# Editing a minibinder against a Halteria grandinella phosphatase

The target is a protein-tyrosine-phosphatase from Halteria grandinella.

Target sequence: MDVCACDIQCQIALREINLFEVYPGIVMGPYQAAFKTKQLVEMGVTHVLNVTCREYTKRPKYFKYLDVAIYDTHSEDAKKNFRITNRFIEEARKSTSHHGDCKVLVHSVQGKSRAATFILAYLIGREKMKLKDGLALLRQFVPEVEPNETFMQQLAEYDLEILSNKF

Starting minibinder: QRSPEEEREAEFLVSQAEQILAARGVSGAEIDRVAEAARRMTAPAVQELILSVTNIEEEEAEMLANMLRAEAEQ

This is the structural model for those sequences.
Amino acid sequence: MDVCACDIQCQIALREINLFEVYPGIVMGPYQAAFKTKQLVEMGVTHVLNVTCREYTKRPKYFKYLDVAIYDTHSEDAKKNFRITNRFIEEARKSTSHHGDCKVLVHSVQGKSRAATFILAYLIGREKMKLKDGLALLRQFVPEVEPNETFMQQLAEYDLEILSNKF
Amino acid sequence: QRSPEEEREAEFLVSQAEQILAARGVSGAEIDRVAEAARRMTAPAVQELILSVTNIEEEEAEMLANMLRAEAEQ
Repeated sequence: MDVCACDIQCQIALREINLFEVYPGIVMGPYQAAFKTKQLVEMGVTHVLNVTCREYTKRPKYFKYLDVAIYDTHSEDAKKNFRITNRFIEEARKSTSHHGDCKVLVHSVQGKSRAATFILAYLIGREKMKLKDGLALLRQFVPEVEPNETFMQQLAEYDLEILSNKF
Repeated sequence: QRSPEEEREAEFLVSQAEQILAARGVSGAEIDRVAEAARRMTAPAVQELILSVTNIEEEEAEMLANMLRAEAEQ
């Protein structure tokens, strides 16, 4: 009999983490996702984009890492990093391994603001997706996706730049 | 010097790790002891301490060790 009587507190502590392939080759997740080595390898992840200020134990035998130290605050300039993060995501998506196409994990602490911001920047800049369409896409997997107000402004600026520029 | 946002983030990670340990049946006293030790110990040492108080996979213990150290990493 598989009945849990501890209810809500036990369920919260045992809850599955939000780890989703939100776009072909792009996996979004929280801090805990960075440690799910077996699962990430099985998914085909070979690159990890860490968009937190957290240092943690790395697994360089399995993953190539890019760390972009950014807080989820109104004073941060996420947009200055979009070129390097877009290149890193593209590098993963254009690579292949013995098991097929490579994927990138983009993770923050909760997988709702910073991770979403940098995935949206990629979708806007490299996939030419409108910001509103990218938000709708991510929210199909994680309804709580909500880049902070400053990051949203930076994404909107980037969206306009891409629309008005040919590169 | 840590910002209020950095402190809240670290507290969130530590709290999450403590809840996972509680769900694994670790007593509150042992959780407090492990969390306090994590402020002074390396991630591998904390990982070993976690494995000594509960029967979990090494990968999960590594995750918890890094989460518990979030307040010490500053």

Every structure and binding outcome described here is computed, and none has been measured.

## Step 1: Binder positions 10 and 12

The binder bearing alanine 10 to phenylalanine and phenylalanine 12 to tyrosine is predicted to outperform the starting design. Both sites lie in helix 1. Position 10 only grazes target Arg54 before and after, while Tyr12 rests against target Val109 and Gln110, as Phe12 does.

In helix 4, binder Asn66 and Arg69 gain backbone hydrogen bonds to Arg54, Ala70 loses its own, and Glu62 leaves target Phe35. Neither edit can take the credit alone. Both carry forward, making this the parent, the best design so far.

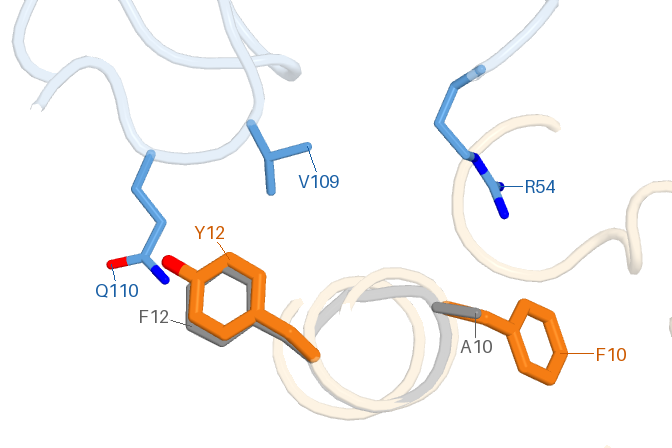
Phenylalanine 12 to tyrosine and alanine 10 to phenylalanine, with old side chains in gray, new ones in orange, and target Arg54, Val109 and Gln110 in blue. Here and below, any dashes link polar atoms that lie close in one sampled model; some don't hold up in repeat predictions, and the text doesn't count them.

## Step 2: Binder positions 16 and 62

With glutamine 16 to histidine and glutamate 62 to lysine, predicted binding moves downward. Position 16, in helix 1, stays at the fringe of target Gln32. In helix 4, Lys62 keeps contact with target Thr57 and reaches Phe35, but replaces a salt bridge to target Arg59 with a nearby positive charge. Repulsion is a likely cause, though the paired edits leave that unproven. Both are dropped.

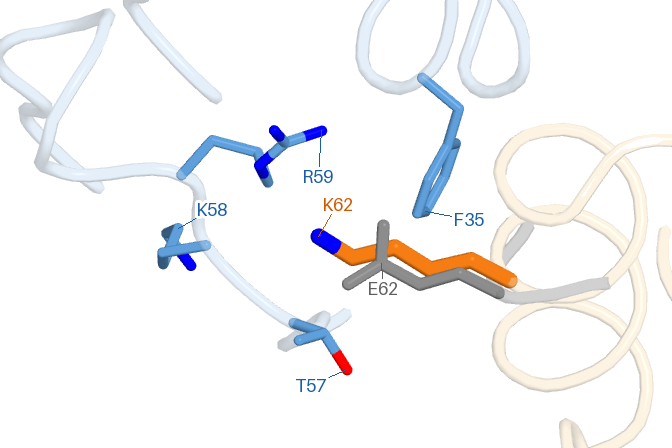
Glutamate 62 to lysine, beside target Phe35, Thr57, Lys58 and Arg59.

## Step 3: Binder position 63

After methionine 63 to tryptophan, modelled binding is sharply reduced. The parent's Met63, in helix 4, lies against target Gln32 and Phe35, whereas the variant cannot be placed reliably on the target. A bulky, rigid ring may not fit where a flexible chain does. Met63 stays.

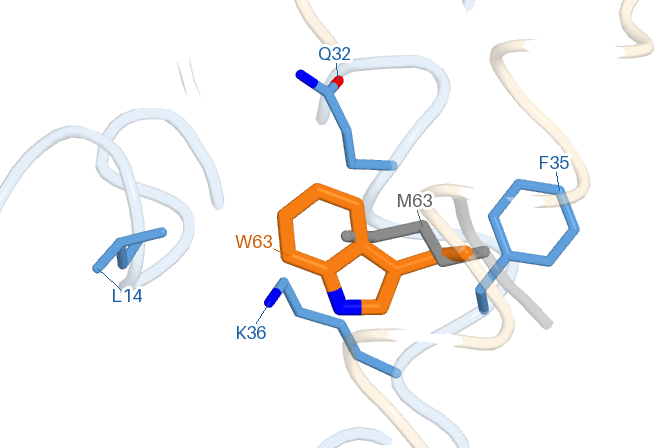
Methionine 63 to tryptophan, with target Leu14, Gln32, Phe35 and Lys36.

## Step 4: Binder position 9

When glutamate 9 to valine is introduced into the parent, predicted binding is greatly weakened. From helix 1, Glu9 touches target Val109 and forms a salt bridge with target Arg114. The variant has no dependable binding pose to inspect, but valine is short and uncharged, so losing that pairing is a plausible cause. Glu9 is kept.

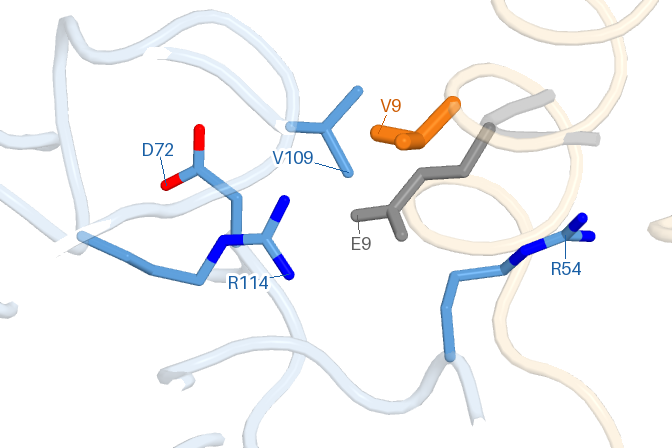
Glutamate 9 to valine, laid onto the parent's pose near target Arg54, Asp72, Val109 and Arg114.

## Step 5: Binder position 66

Computed affinity following asparagine 66 to leucine turns out higher. Asn66, in helix 4, sits against target Phe35 and Tyr56 and hydrogen bonds to Arg54 and Thr57. Leu66 gives up the bonds and keeps the aromatic neighbors. A nonpolar side chain probably suits those rings better, and it costs less to strip of water.

Nearby, binder Glu59 gains a hydrogen bond to target Thr37 and a salt bridge to target Arg59, while leaving Lys36. Binder Glu62 trades packing against Thr57 for a hydrogen bond, and binder Arg69 loses its bond to Arg54. These shifts may also contribute. Leu66 joins the parent.

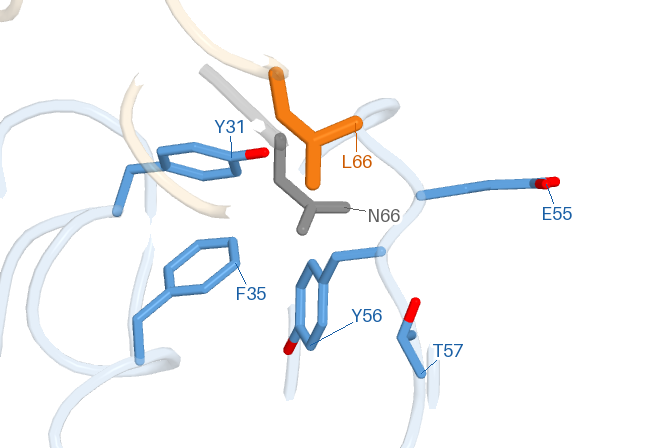
Asparagine 66 to leucine, among target Tyr31, Phe35, Glu55, Tyr56 and Thr57.

## Step 6: Binder position 12

The binder bearing tyrosine 12 to threonine is expected to underperform the parent. Tyr12 spans target Val109 and Gln110, but Thr12 reaches only Gln110. The smaller side chain seems to cover too little of this loop, and the edit is set aside.

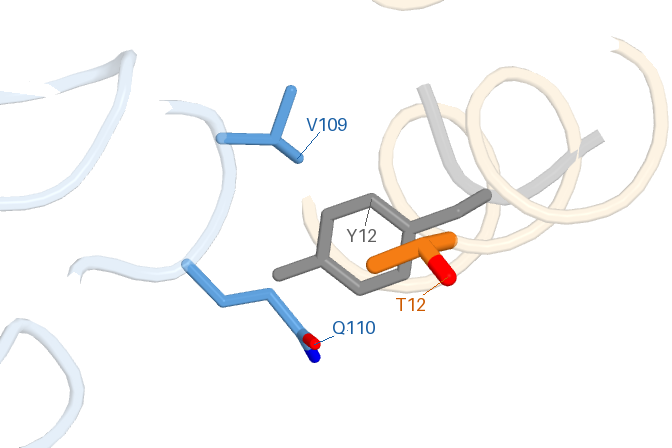
Tyrosine 12 to threonine, next to target Val109 and Gln110.

## Step 7: Binder positions 9 and 67

For glutamate 9 to lysine together with methionine 67 to phenylalanine, the predicted direction of binding is steeply downward. In the parent, Glu9 pairs with target Arg114, and Met67 in helix 4 nestles against target Tyr31 and Gln32. The variant's placement is too uncertain to give contacts.

Lysine would bring a positive charge toward an arginine, which fits the need for an acid suggested by step 4. Phe67 may also matter, but its effect cannot be separated. Neither edit is kept.

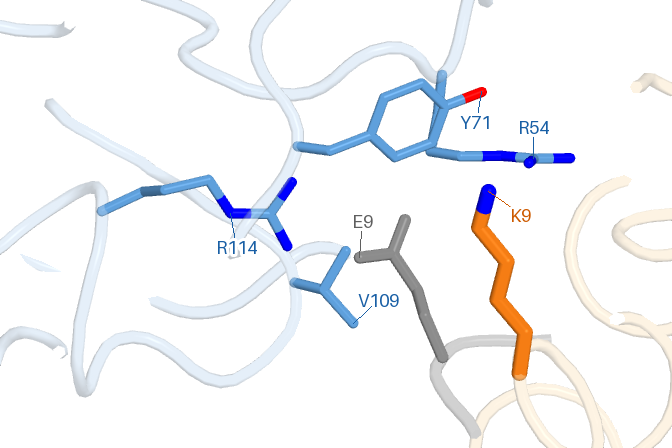
Glutamate 9 to lysine, overlaid on the parent's pose with target Arg54, Tyr71, Val109 and Arg114.

## Step 8: Binder position 12

After tyrosine 12 to leucine, modelled binding is reduced. Leu12 still touches target Val109 and Gln110, so the contacts alone do not explain the loss. Tyrosine's broad ring or its hydroxyl may offer something leucine lacks. Tyr12 stays.

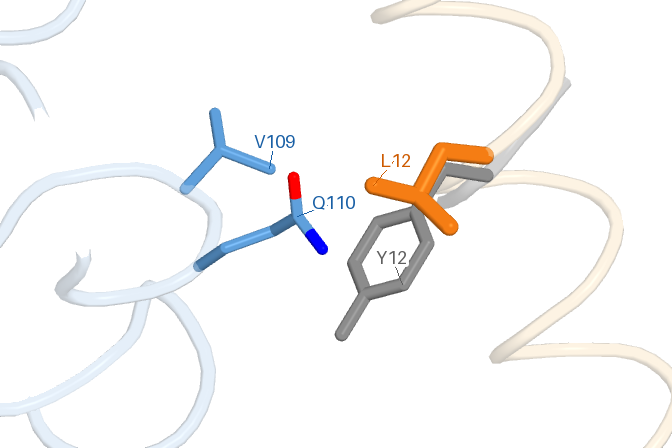
Tyrosine 12 to leucine, against target Val109 and Gln110.

## Step 9: Binder position 12

Putting tyrosine 12 to aspartate into the parent weakens predicted binding severely. Asp12 makes a hydrogen bond to target Gln110 but no longer packs against it or Val109. That bond apparently cannot repay the lost surface and the cost of bringing a charge beside a nonpolar residue. The edit is discarded.

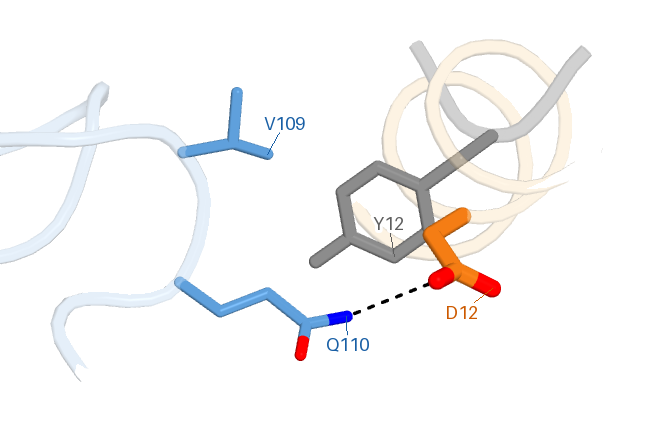
Tyrosine 12 to aspartate, with target Val109 and Gln110.

## Step 10: Binder position 13

Computed affinity following leucine 13 to glutamate turns out much lower. Leu13, in helix 1, fits against target Tyr31, Arg54 and Val109. Glu13 keeps Val109 and forms a salt bridge with Arg54, but loses Tyr31. Binder Glu62 also picks up contacts with target Phe35 and the Thr57 backbone.

Despite those gains, the site appears to prefer a hydrophobic side chain, perhaps because a partly buried acid gives up too much hydration. Leu13 remains.

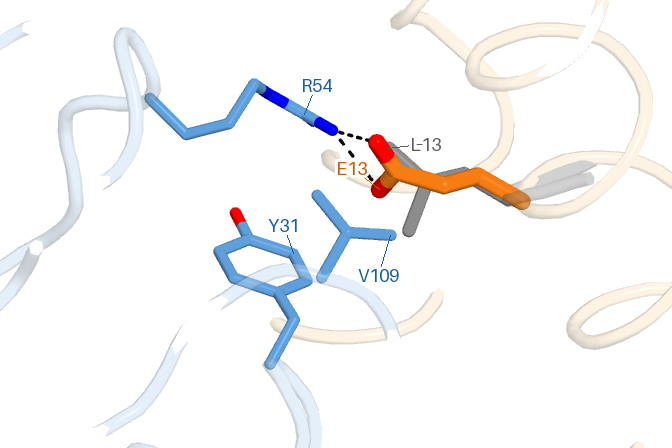
Leucine 13 to glutamate, among target Tyr31, Arg54 and Val109.

## Step 11: Binder position 59

The binder bearing glutamate 59 to methionine is predicted to fall far behind the parent. Glu59, in helix 4, leans on target Phe35, hydrogen bonds to Thr37 and pairs with target Arg59. No trustworthy pose emerges for the variant. Methionine has the length but no carboxylate, which suggests that the polar interactions matter. Glu59 is retained.

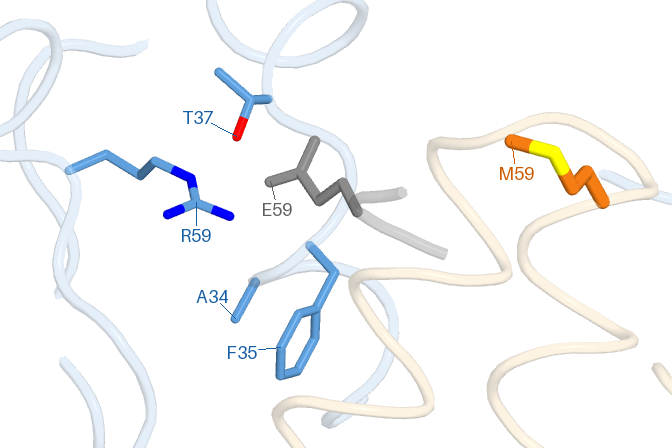
Glutamate 59 to methionine, laid onto the parent's pose by target Ala34, Phe35, Thr37 and Arg59.

## Step 12: Binder position 6

With glutamate 6 to glutamine, predicted binding moves upward. The parent's Glu6, early in helix 1, rests on target Tyr71, and Gln6 adds a hydrogen bond to that contact. Elsewhere, binder Glu9 gains a salt bridge to target Arg54, binder Ala70 regains its backbone bond to Arg54, and binder Glu62 settles against target Phe35.

The amide can both donate and accept hydrogen bonds, and it removes a charge near the binder's acidic Glu5 and Glu9. Either could help, although the starting design's Glu6 also bonds to Tyr71, so that bond is probably only part of the explanation. Gln6 carries forward.

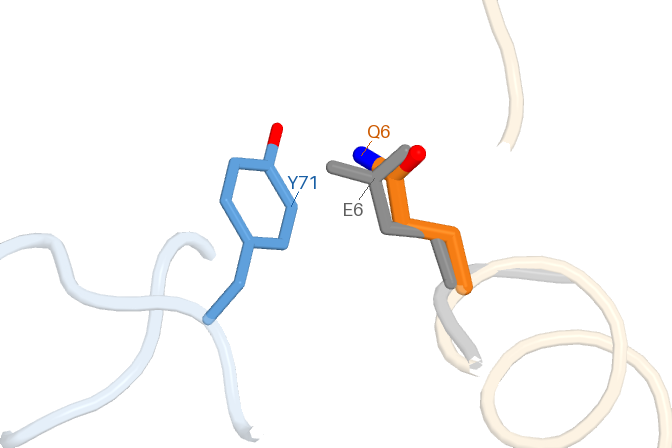
Glutamate 6 to glutamine, beside target Tyr71.

## Step 13: Binder position 59

After glutamate 59 to alanine, modelled binding is greatly reduced. Ala59 loses the hydrogen bond to target Thr37 and the salt bridge, and only brushes target Phe35 and Arg59. Binder Glu62 slips off Phe35 too. Long methionine and short alanine both fare poorly here, pointing to the missing carboxylate as the shared cause. The parent keeps Glu59.

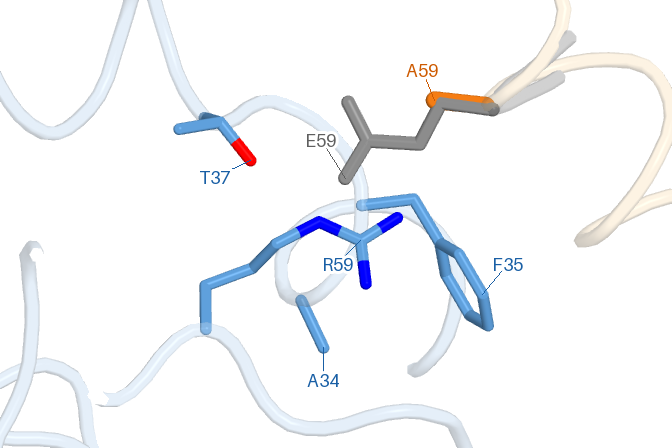
Glutamate 59 to alanine, with target Ala34, Phe35, Thr37 and Arg59.

## Step 14: Binder position 63

When methionine 63 to glutamate enters the parent, predicted binding is strongly weakened. Glu63 still lies against target Gln32 and Phe35 and even adds a salt bridge to target Lys36. Holding a charge against the phenylalanine ring may cost more than the bridge returns. Together with step 3, this suggests a site for a nonpolar side chain of moderate size. Met63 stays.

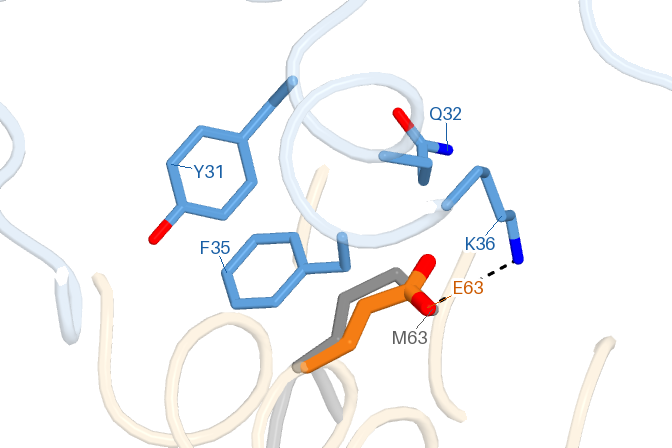
Methionine 63 to glutamate, near target Tyr31, Gln32, Phe35 and Lys36.

## Step 15: Binder position 73

Computed affinity following glutamate 73 to aspartate turns out essentially unchanged. Either acid, at the end of helix 4, only skims target Arg54, so shortening it probably matters little. Binder Glu9 loses its salt bridge to Arg54 without an evident penalty. The edit is not adopted.

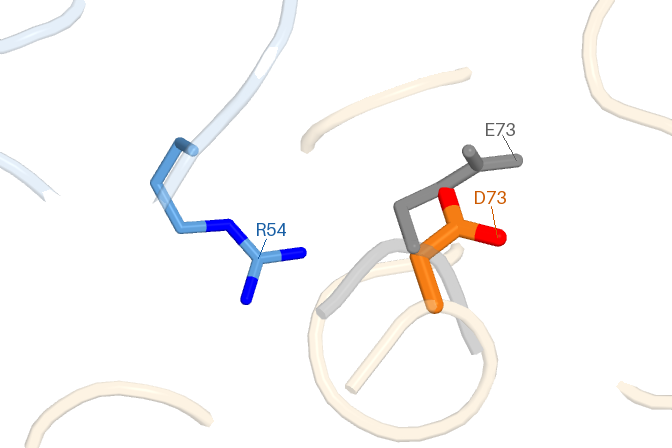
Glutamate 73 to aspartate, near target Arg54.

## Step 16: Binder positions 18 and 48

The binder bearing glutamate 18 to arginine and glutamate 48 to lysine is expected to perform like the parent. These positions, in helices 1 and 3, make no lasting contact with the target before or after. That probably explains why reversing both charges is tolerated. The parent is unchanged.

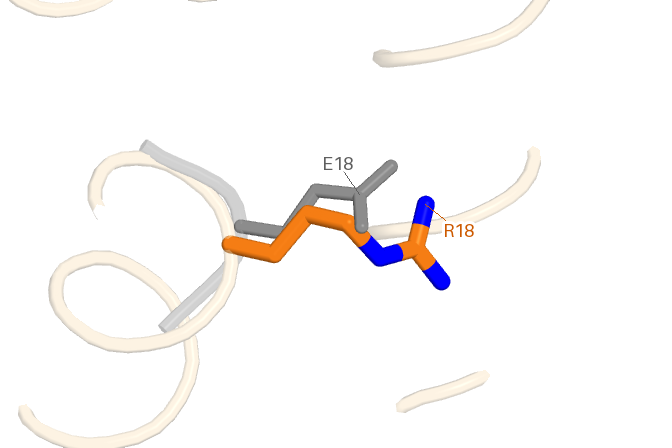
Glutamate 18 to arginine, with no target residue close enough to be drawn.

## Step 17: Binder position 12

With tyrosine 12 to leucine, now in the parent containing Gln6, predicted binding moves sharply downward. This time Leu12 touches target Gln110 but misses Val109. Binder Glu9 loses its bridge to target Arg54, while binder Leu66 gains a backbone bond to that arginine.

The drop is larger than in step 8. Because the same bridge disappears harmlessly in step 15, poorer coverage of the loop is the likelier cause. Tyr12 is kept.

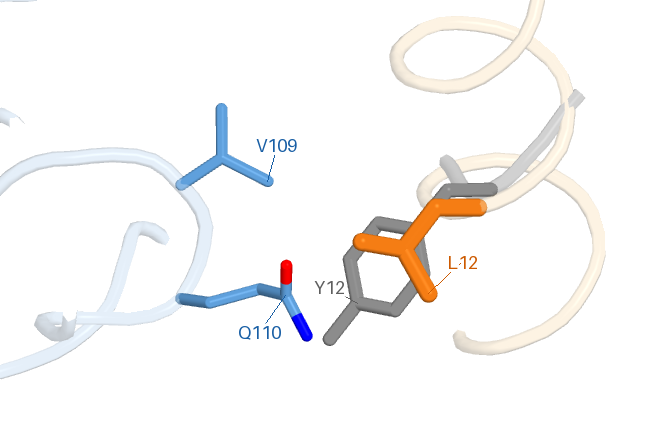
Tyrosine 12 to leucine, shown with target Val109 and Gln110.

## The resulting design

The best design is the one from step 12. It carries glutamate 6 to glutamine, alanine 10 to phenylalanine, phenylalanine 12 to tyrosine and asparagine 66 to leucine. It is predicted to bind far better than the starting design, and its modelled interface is confident.

Final sequence: QRSPEQEREFEYLVSQAEQILAARGVSGAEIDRVAEAARRMTAPAVQELILSVTNIEEEEAEMLALMLRAEAEQ

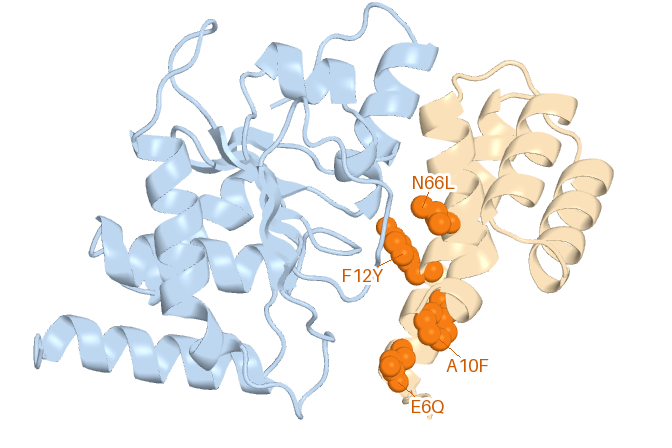
The whole final complex, with the target in pale blue, the binder in pale orange and side chains that differ from the start as orange spheres.

## What this target wants from a binder

In binder helix 1, the predictions favor glutamine at 6 against target Tyr71, glutamate at 9 facing target Arg114 and Arg54, and leucine at 13 against target Tyr31 and Val109. At 12, tyrosine covers target Val109 and Gln110 and beats threonine, leucine and aspartate, though its advantage over phenylalanine is not isolated.

In helix 4, they favor methionine at 63 against target Gln32 and Phe35, and leucine at 66 against Phe35 and Tyr56. Glutamate at 59 ties this patch to target Thr37 and Arg59. Glutamate at 62, also paired with Arg59, and methionine at 67, against target Tyr31 and Gln32, look worth keeping, but each is changed only alongside another edit.

The predictions disfavor removing the acids at binder positions 9 and 59, placing tryptophan at 63, and putting acids at 12, 13 or 63, even when a new hydrogen bond or salt bridge appears. Overall, they favor hydrophobic side chains over the target's aromatic and nonpolar patches, with acids kept where they already meet its arginines.